A protein surface that mixes nonpolar patches, charged side chains and exposed backbone poses several chemical problems at once: a partner has to match its shape while compensating for the water displaced from each polar group. Such a surface was presented by a peptidoglycan DD-metalloendopeptidase family protein from Buchnera aphidicola.

The target sequence, possibly a single domain of that protein: MKFFYNYSIKNDGIEISGTQGQSIFASSKGKVVYIGDIFKIYGKLIIIKHDNNYLSIYGFNKNIFVKLNDQVYENQKISTMGYSNNNLAKLYFEIRFQGNPINLLNLFPNIRLKKY

The starting design, a 73-residue minibinder: MSDEGLSPEEREEKREQRELAYLIYKEFGDEYNNATEEERRRARNRVLLGGMRVILRNLGVPDDYKLSFPDDE

Folding the sequences together gives this model.
């Protein structure tokens, strides 16, 4: 399985190539604490606050279906994938703990996958 | 890491990274947390597995696999 194809490490997160309009889902339940586009390198940005000082950060959104202060559930559709500054369809994604980015790819060897 | 050798574009990207970090700290940092050790473990595992699901879904991995850490069992 080649599920690591079409990604790269960028800044404090990862960029994952995809298709414009592709659905983007919340990583876990939480509250939307930021929606904006003031940072050029992230495009339209959504930040969701989760329990115990975790944040998830979603960049390069096209259509956004949530509003500031909304409660979201795990895997809720929150947006669609847009274009990066290079006109490539991609998602920018980070998770932070206590303000510090987490390297999710380093966690993969410790995660078990079991077919339902 | 020093900024020496960075292109103007790379320096601007680093500036925006710092500005985002500052926004996060100012708007969302310093939250007091009374969670127990078990509550922190469960929250960590939930959030990190959810993040991995976001990555895998966007890489085209089907959602018909359960993700877990060994210490969830």
């Amino acid at each position: 399985m080649k599920f690591f194809y079409n990604y790269s490490i960028k800044n404090d997160g990862i960029e994952i190539s995809g298709t414009q309009g592709q659905s983007i889902f919340a990583s876990s339940k939480g509250k939307v604490v930021y929606i904006g586009d003031i940072f050029k390198i992230y495009g339209k940005l959504i930040i969701i606050k989760h329990d115990n000082n975790y944040l998830s950060i979603y960049g390069f959104n096209k259509n956004i279906f949530v509003k500031l202060n909304d409660q979201v559930y795990e895997n809720q559709k929150i947006s669609t994938m847009g274009y990066s500054n290079n006109n490539l369809a991609k998602l920018y994604f980070e998770i932070r703990f206590q303000g510090n980015p987490i390297n999710l790819l380093n966690l993969f060897p410790n995660i078990r996958l079991k077919k339902y | 890491m020093s900024d020496e050798g960075l292109s103007p574009e790379e320096r601007e990207e680093k500036r925006e990274q710092r500005e985002l970090a500052y926004l996060i700290y100012k708007e969302f940092g310093d939250e007091y947390n009374n969670a127990t050790e078990e509550e922190r473990r469960r929250a960590r595992n939930r959030v990190l597995l959810g993040g991995m699901r976001v990555i895998l879904r966007n890489l085209g991995v089907p959602d018909d696999y359960k993700l877990s850490f060994p210490d969830d069992e």

The binder laid two helices and a short strand against the target. All structures were computed, and every effect came from comparing how modelled interfaces scored, with nothing measured experimentally. Each step introduced substitutions into the best design so far, called the template.

The first step, p.Val47Ile/p.Lys66Glu, scored above the starting design. In the binder's second helix, Ile47 kept valine's contacts with target His50 and Tyr54 but touched Asp51 in place of Ile95. In the strand, Glu66 preserved the backbone hydrogen bond to target Lys114, and its negative charge may have suited that lysine-rich stretch. Neither substitution could be credited alone, and both entered the template.

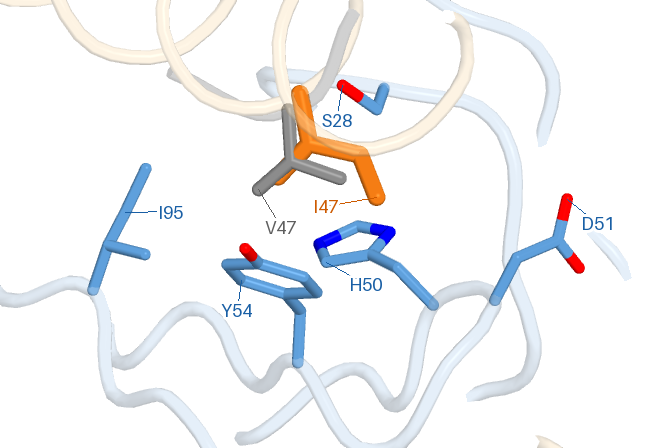
Substitution p.Val47Ile beside target His50, Asp51, Tyr54 and Ile95, with the old side chain gray, the new one orange and target residues blue. Here and below, any dashes link polar atoms that lie close in one sampled model; the discussion ignores those that don't recur across predictions.

With p.Asn58Met/p.Pro70Glu, predicted binding was reduced. Binder Asn58 had hydrogen-bonded to target Gln22; methionine gave up that bond while reaching Ile24, Met81 and Leu91. In the binder's tail, Glu70 exchanged proline's contact with target Arg112 for a backbone hydrogen bond to Asn110. The added contacts may not have repaid the loss of a polar pairing or of proline's rigidity, and the pair was dropped.

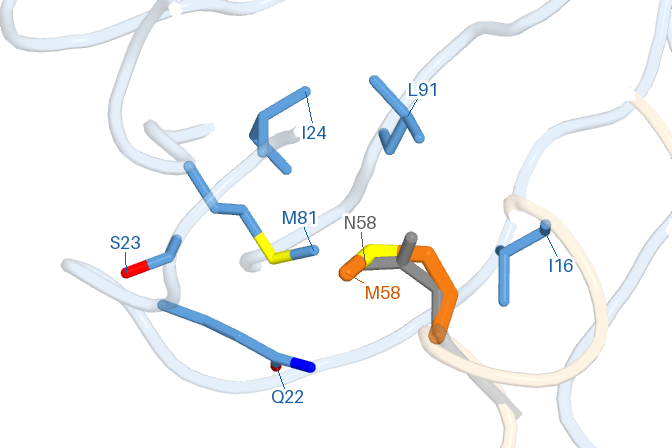
Substitution p.Asn58Met among target Ile16, Gln22, Ile24, Met81 and Leu91.

The p.Leu48Ala/p.Ser68Thr variant scored below the template. From the second helix, Leu48 had rested against target Ile102, Leu104 and Leu107, whereas alanine only grazed the two leucines. Binder Thr68 retained serine's backbone hydrogen bond to target Arg112. Poorer coverage of the nonpolar patch was therefore the likelier cause.

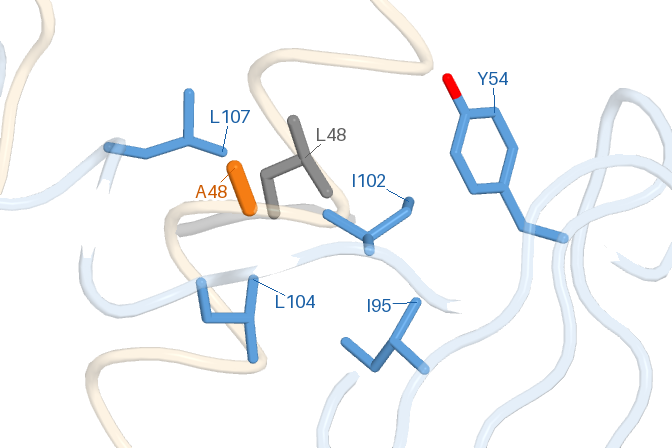
Substitution p.Leu48Ala facing target Ile102, Leu104 and Leu107.

The next variant, p.Leu48Ala/p.Leu59Gln, was predicted to bind more weakly. Binder Ala48 kept only target Leu107. Farther along the same helix, Leu59 had lain against target Phe3, Tyr7 and Ile16, but glutamine touched Asn6 instead. Both substitutions removed hydrocarbon from nonpolar surfaces, so either could have contributed.

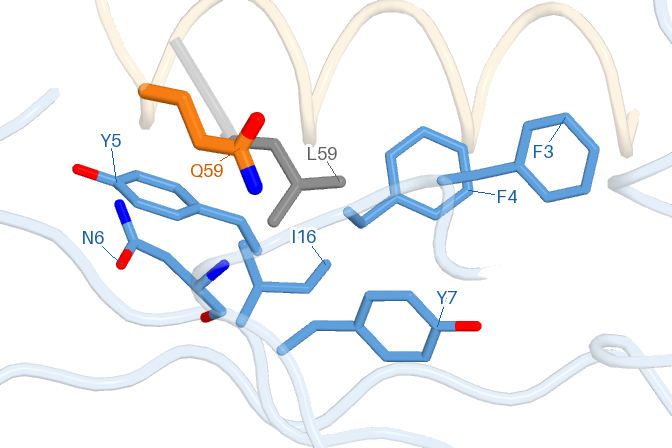
Substitution p.Leu59Gln near target Phe3, Asn6, Tyr7 and Ile16.

A weaker binder was expected from p.Tyr32Asn/p.Glu66Tyr. Binder Tyr32 had touched target Asn52, and binder Glu66 had engaged target Lys114 and Tyr116. Neither replacement found a lasting partner, and the binder shifted on the target. The backbone hydrogen bond at position 66 disappeared too, showing that main-chain pairing was not immune to side-chain changes.

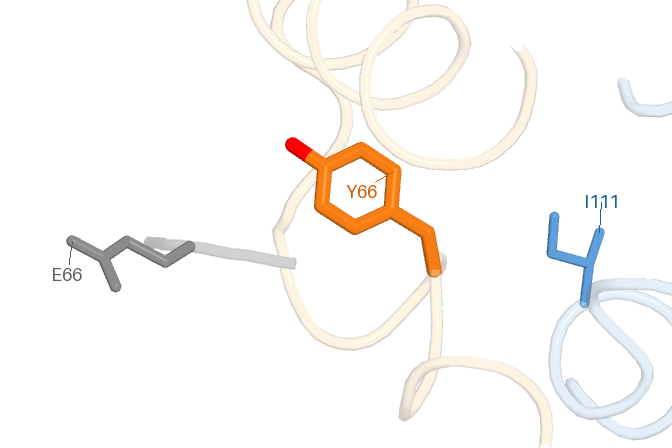
Substitution p.Glu66Tyr with target Ile111, the earlier binder superimposed on the new pose.

For p.Phe28Tyr/p.Leu59Gln, predicted binding was sharply reduced. In the first helix, the ring at position 28 moved from target Asn53, Gln98 and Gly99 to Val33, Lys49 and Leu55, with a backbone hydrogen bond to Asn53. Binder Gln59 again abandoned target Phe3, Tyr7 and Ile16. This recurring loss suggested that an amide was a poor stand-in for leucine, although its share of the decline was not isolated.

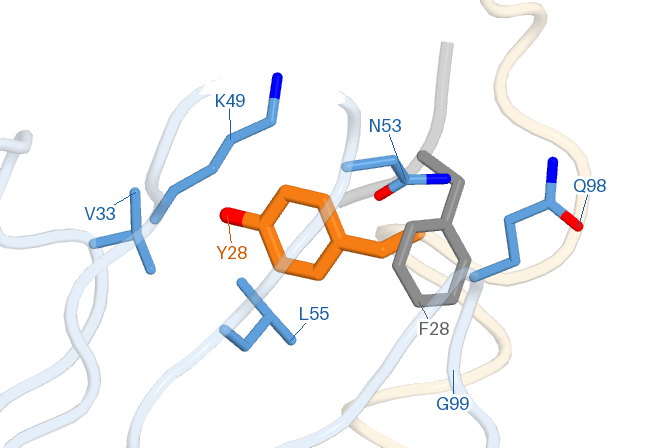
Substitution p.Phe28Tyr among target Val33, Lys49, Asn53, Leu55, Gln98 and Gly99.

The p.Gly51Trp/p.Ile55Phe step scored far below the template. Binder Gly51 had made only marginal contact, while Ile55, a helical turn away, occupied target Ile14, Ile16, Phe93, Leu104 and Leu105. Tryptophan took over part of that surface and reached target Phe108, leaving binder Phe55 against target Tyr7 and Ile16. Two large rings probably crowded a region that glycine and isoleucine had already fitted.

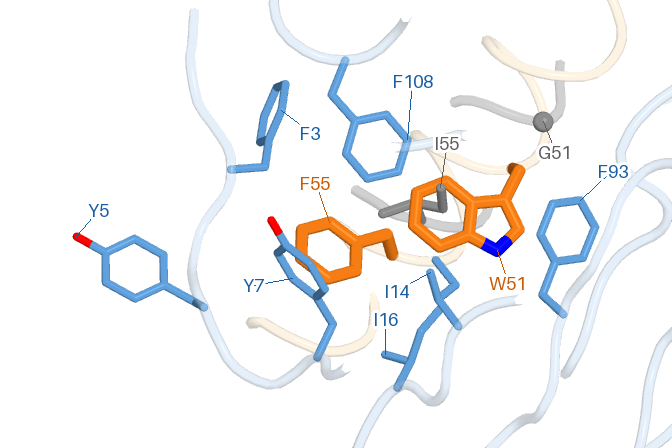
Substitutions p.Gly51Trp/p.Ile55Phe beside target Tyr7, Ile14, Ile16, Phe93 and Phe108.

Introducing p.Leu23Phe/p.Pro70Arg reduced predicted binding. Binder Phe23 touched target Tyr34 and Phe39, just as leucine had. Binder Arg70 left target Arg112 for Leu107 and Pro109, forming a backbone hydrogen bond with Leu107. Replacements of either charge at position 70 had now accompanied a decline, consistent with a role for proline's constrained ring, though neither was tested alone.

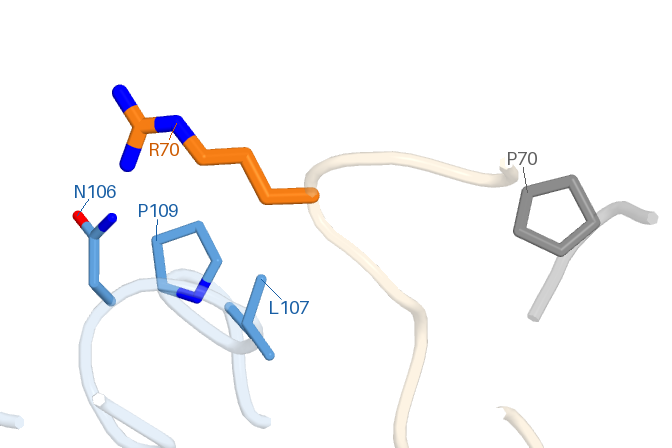
Substitution p.Pro70Arg near target Asn106, Leu107 and Pro109, the earlier binder superimposed on the new pose.

Predicted binding was essentially unchanged by p.Glu13Lys/p.Asp64Ala, and the template was retained. Binder residue 13 touched target Ile41 with either charge. Binder Ala64 lost aspartate's salt bridge to target Lys115 but kept the backbone hydrogen bond to Tyr116. The ion pair apparently added little, as is common where water competes for both charges.

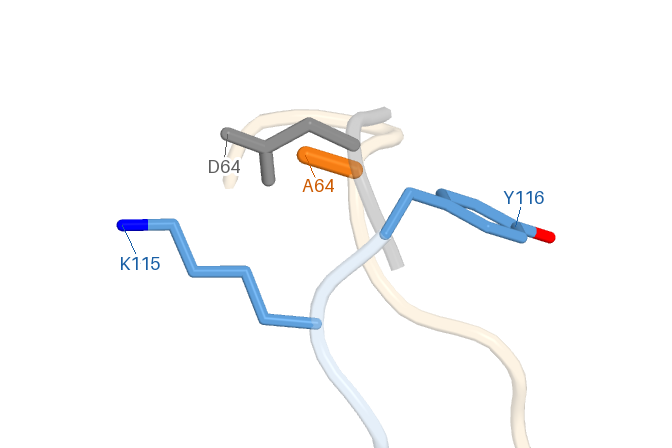
Substitution p.Asp64Ala alongside target Lys115 and Tyr116.

The p.Gln17Leu/p.Ser68Thr variant was predicted to bind more tightly and became the template. In the first helix, Gln17 had hydrogen-bonded to target Asn11; leucine instead settled against Phe39, Tyr42 and Ile57, an aromatic and aliphatic cluster well suited to its branched hydrocarbon. Hydrogen bonds to the backbone of target Lys40 and Ile41 passed from binder Glu16 to Glu13. Because binder Thr68 simply preserved the pairing with target Arg112, leucine was the more plausible source of the gain.

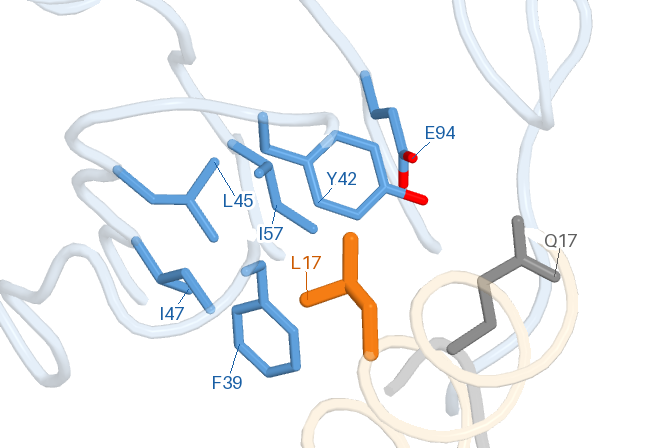
Substitution p.Gln17Leu facing target Phe39, Tyr42 and Ile57, the earlier binder superimposed on the new pose.

Against this template, p.Phe28Tyr/p.Arg40Lys scored about level and was not adopted. Binder Tyr28 stayed on target Lys49, gained Val33 and lost a backbone hydrogen bond to Asn53. Either basic residue at binder position 40 merely brushed target Asn52. Tolerance of tyrosine here cast further suspicion on p.Leu59Gln in the earlier pairing, although the templates differed.

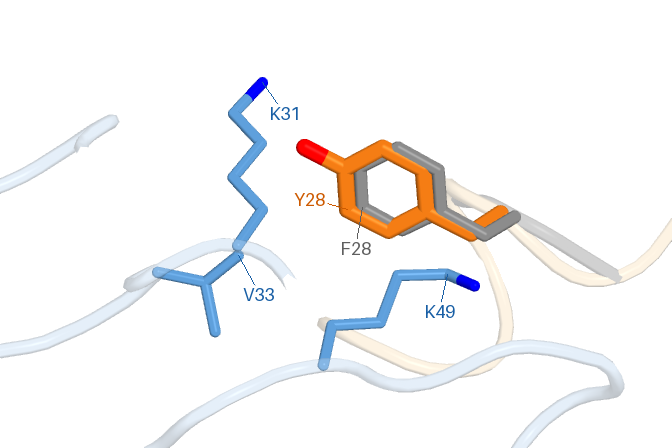
Substitution p.Phe28Tyr beside target Lys31, Val33 and Lys49.

The p.Met52Glu/p.Leu67Ile variant was expected to be a much weaker binder. Binder Met52 had covered target Leu104, Phe108 and Ile111, while Leu67, in the binder's strand, met target Ile111 and Leu113. Glutamate only skimmed target Leu107, and isoleucine scarcely reached Ile111. A carboxylate is costly to bury and isoleucine branches closer to the backbone than leucine, so both charge and shape may have disrupted this shared nonpolar patch.

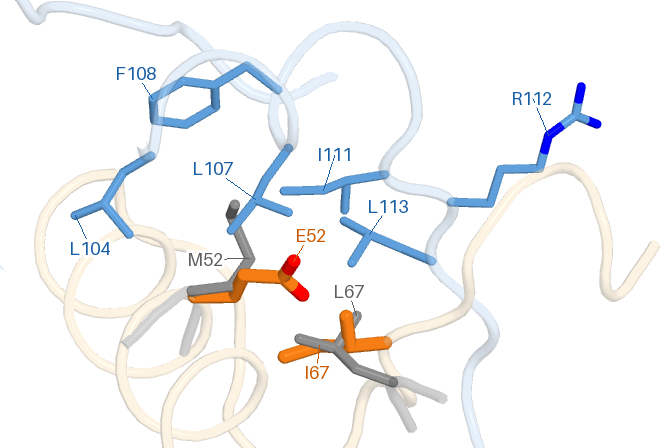
Substitutions p.Met52Glu/p.Leu67Ile near target Leu104, Leu107, Phe108, Ile111 and Leu113.

With p.Leu17Val/p.Glu39Val, the design scored far below the template. Binder Val17 still touched target Phe39 and Tyr42 but no longer reached Ile57, while binder position 39 remained at the fringe of target Asn52. Leucine's length may have mattered, as may valine's poorer fit to helical geometry at both positions. The modest change in contacts did not by itself explain so large a decline.

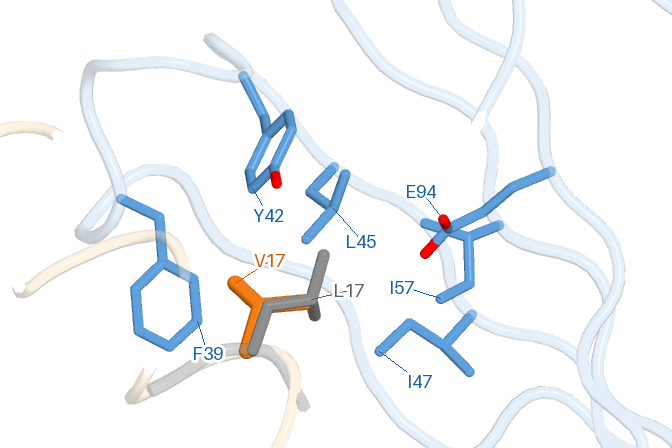
Substitution p.Leu17Val facing target Phe39, Tyr42 and Ile57.

The p.Glu31Leu/p.Ile55Met step gave a design predicted to bind more weakly. Binder Glu31 had formed a salt bridge with target Lys49 and a hydrogen bond to the backbone of Asn52; leucine could supply neither. Binder Met55 kept target Ile14 and Ile16 but exchanged Phe93 and Leu104 for Phe108. Either the lost polar anchor or the altered fit of a more flexible side chain could have been responsible.

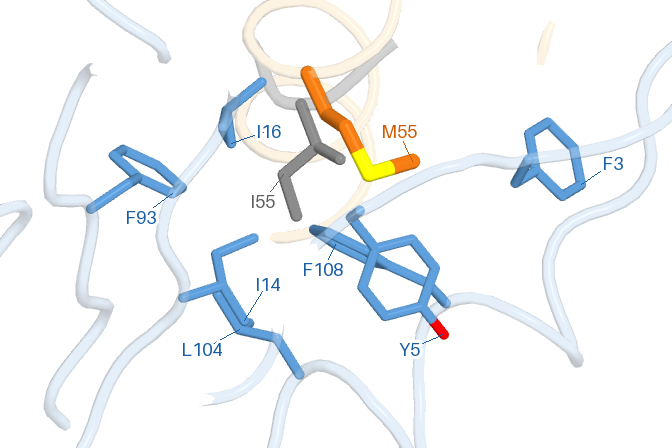
Substitution p.Ile55Met among target Ile14, Ile16, Phe93, Leu104 and Phe108.

After p.Lys14Arg/p.Ile47Val, predicted binding was about the same, so the template stood. Binder Arg14 conserved the salt bridge to target Asp12 and added contact with Asn11. Binder Val47 held target His50 and Tyr54 and regained Ile95. This return to the starting residue suggested that isoleucine's extra carbon was not essential.

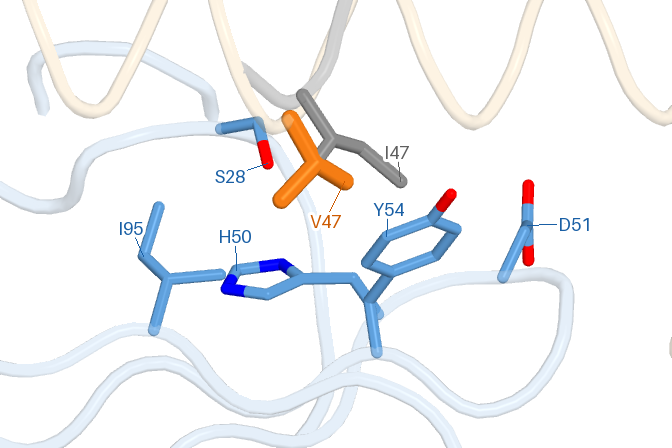
Substitution p.Ile47Val beside target His50, Tyr54 and Ile95.

The p.Ile47Thr/p.Glu66Gln variant scored on a par with the template and was not carried forward. Binder Thr47, similar in shape to valine, contacted target His50, Tyr54 and Ile95 despite its hydroxyl. Binder Gln66 lost a hydrogen bond to target Tyr116 but still lay against it and paired with the backbone of Lys114. A negative charge there thus appeared dispensable.

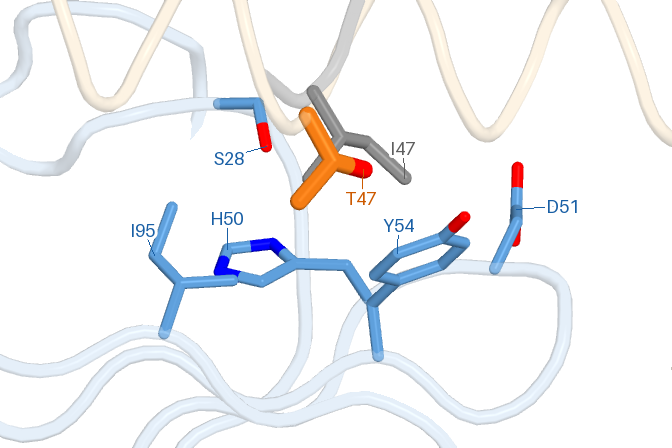
Substitution p.Ile47Thr beside target His50, Tyr54 and Ile95.

For p.Glu10Asp/p.Leu48Asn, predicted binding was reduced. The shorter acid at binder position 10 still touched target Ile41, whereas binder Asn48 lost target Ile102 and Leu104, keeping only Leu107. Asparagine resembles leucine in outline but is polar. Together with the alanine variants, this suggested that the patch required both reach and nonpolar character.

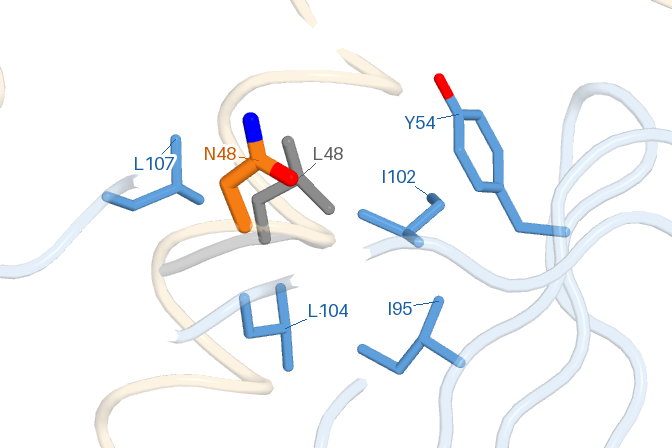
Substitution p.Leu48Asn facing target Ile102, Leu104 and Leu107.

The best design overall carried p.Gln17Leu/p.Val47Ile/p.Lys66Glu/p.Ser68Thr. It scored far above the starting design, and its interface was predicted with confidence.

Its sequence: MSDEGLSPEEREEKRELRELAYLIYKEFGDEYNNATEEERRRARNRILLGGMRVILRNLGVPDDYELTFPDDE

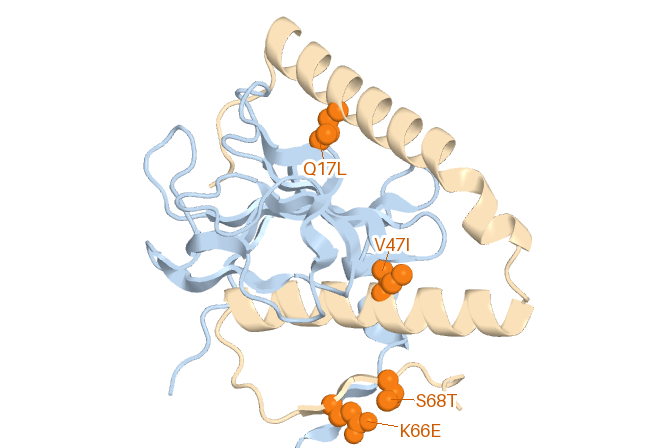
The whole final complex, with the target pale blue, the binder pale orange and the side chains of p.Gln17Leu/p.Val47Ile/p.Lys66Glu/p.Ser68Thr as orange spheres.

Although paired substitutions left individual contributions uncertain, the predictions favored well-fitted nonpolar side chains across several patches of this target. In the binder's first helix, that meant a leucine at position 17 reaching target Phe39, Tyr42 and Ile57. In the second, Leu48 and Met52 covered the target's nonpolar residues from Ile102 to Ile111; binder Ile55, with Gly51 leaving room nearby, met target Ile14, Ile16 and Phe93; and binder Leu59 lay against target Tyr7 and Ile16.

Around these patches, the favored designs kept binder Glu31 paired with target Lys49 and binder Asn58 with target Gln22. They also preserved backbone pairing from binder positions 64, 66 and 68 to target Tyr116, Lys114 and Arg112, along with binder Leu67 and Pro70. There was latitude for isoleucine, valine or threonine at binder position 47, either basic residue at 14, and glutamate or glutamine at 66. The predictions argued against shortening the nonpolar anchors or making them polar, placing large rings at both 51 and 55, and giving up established polar pairings for more hydrocarbon.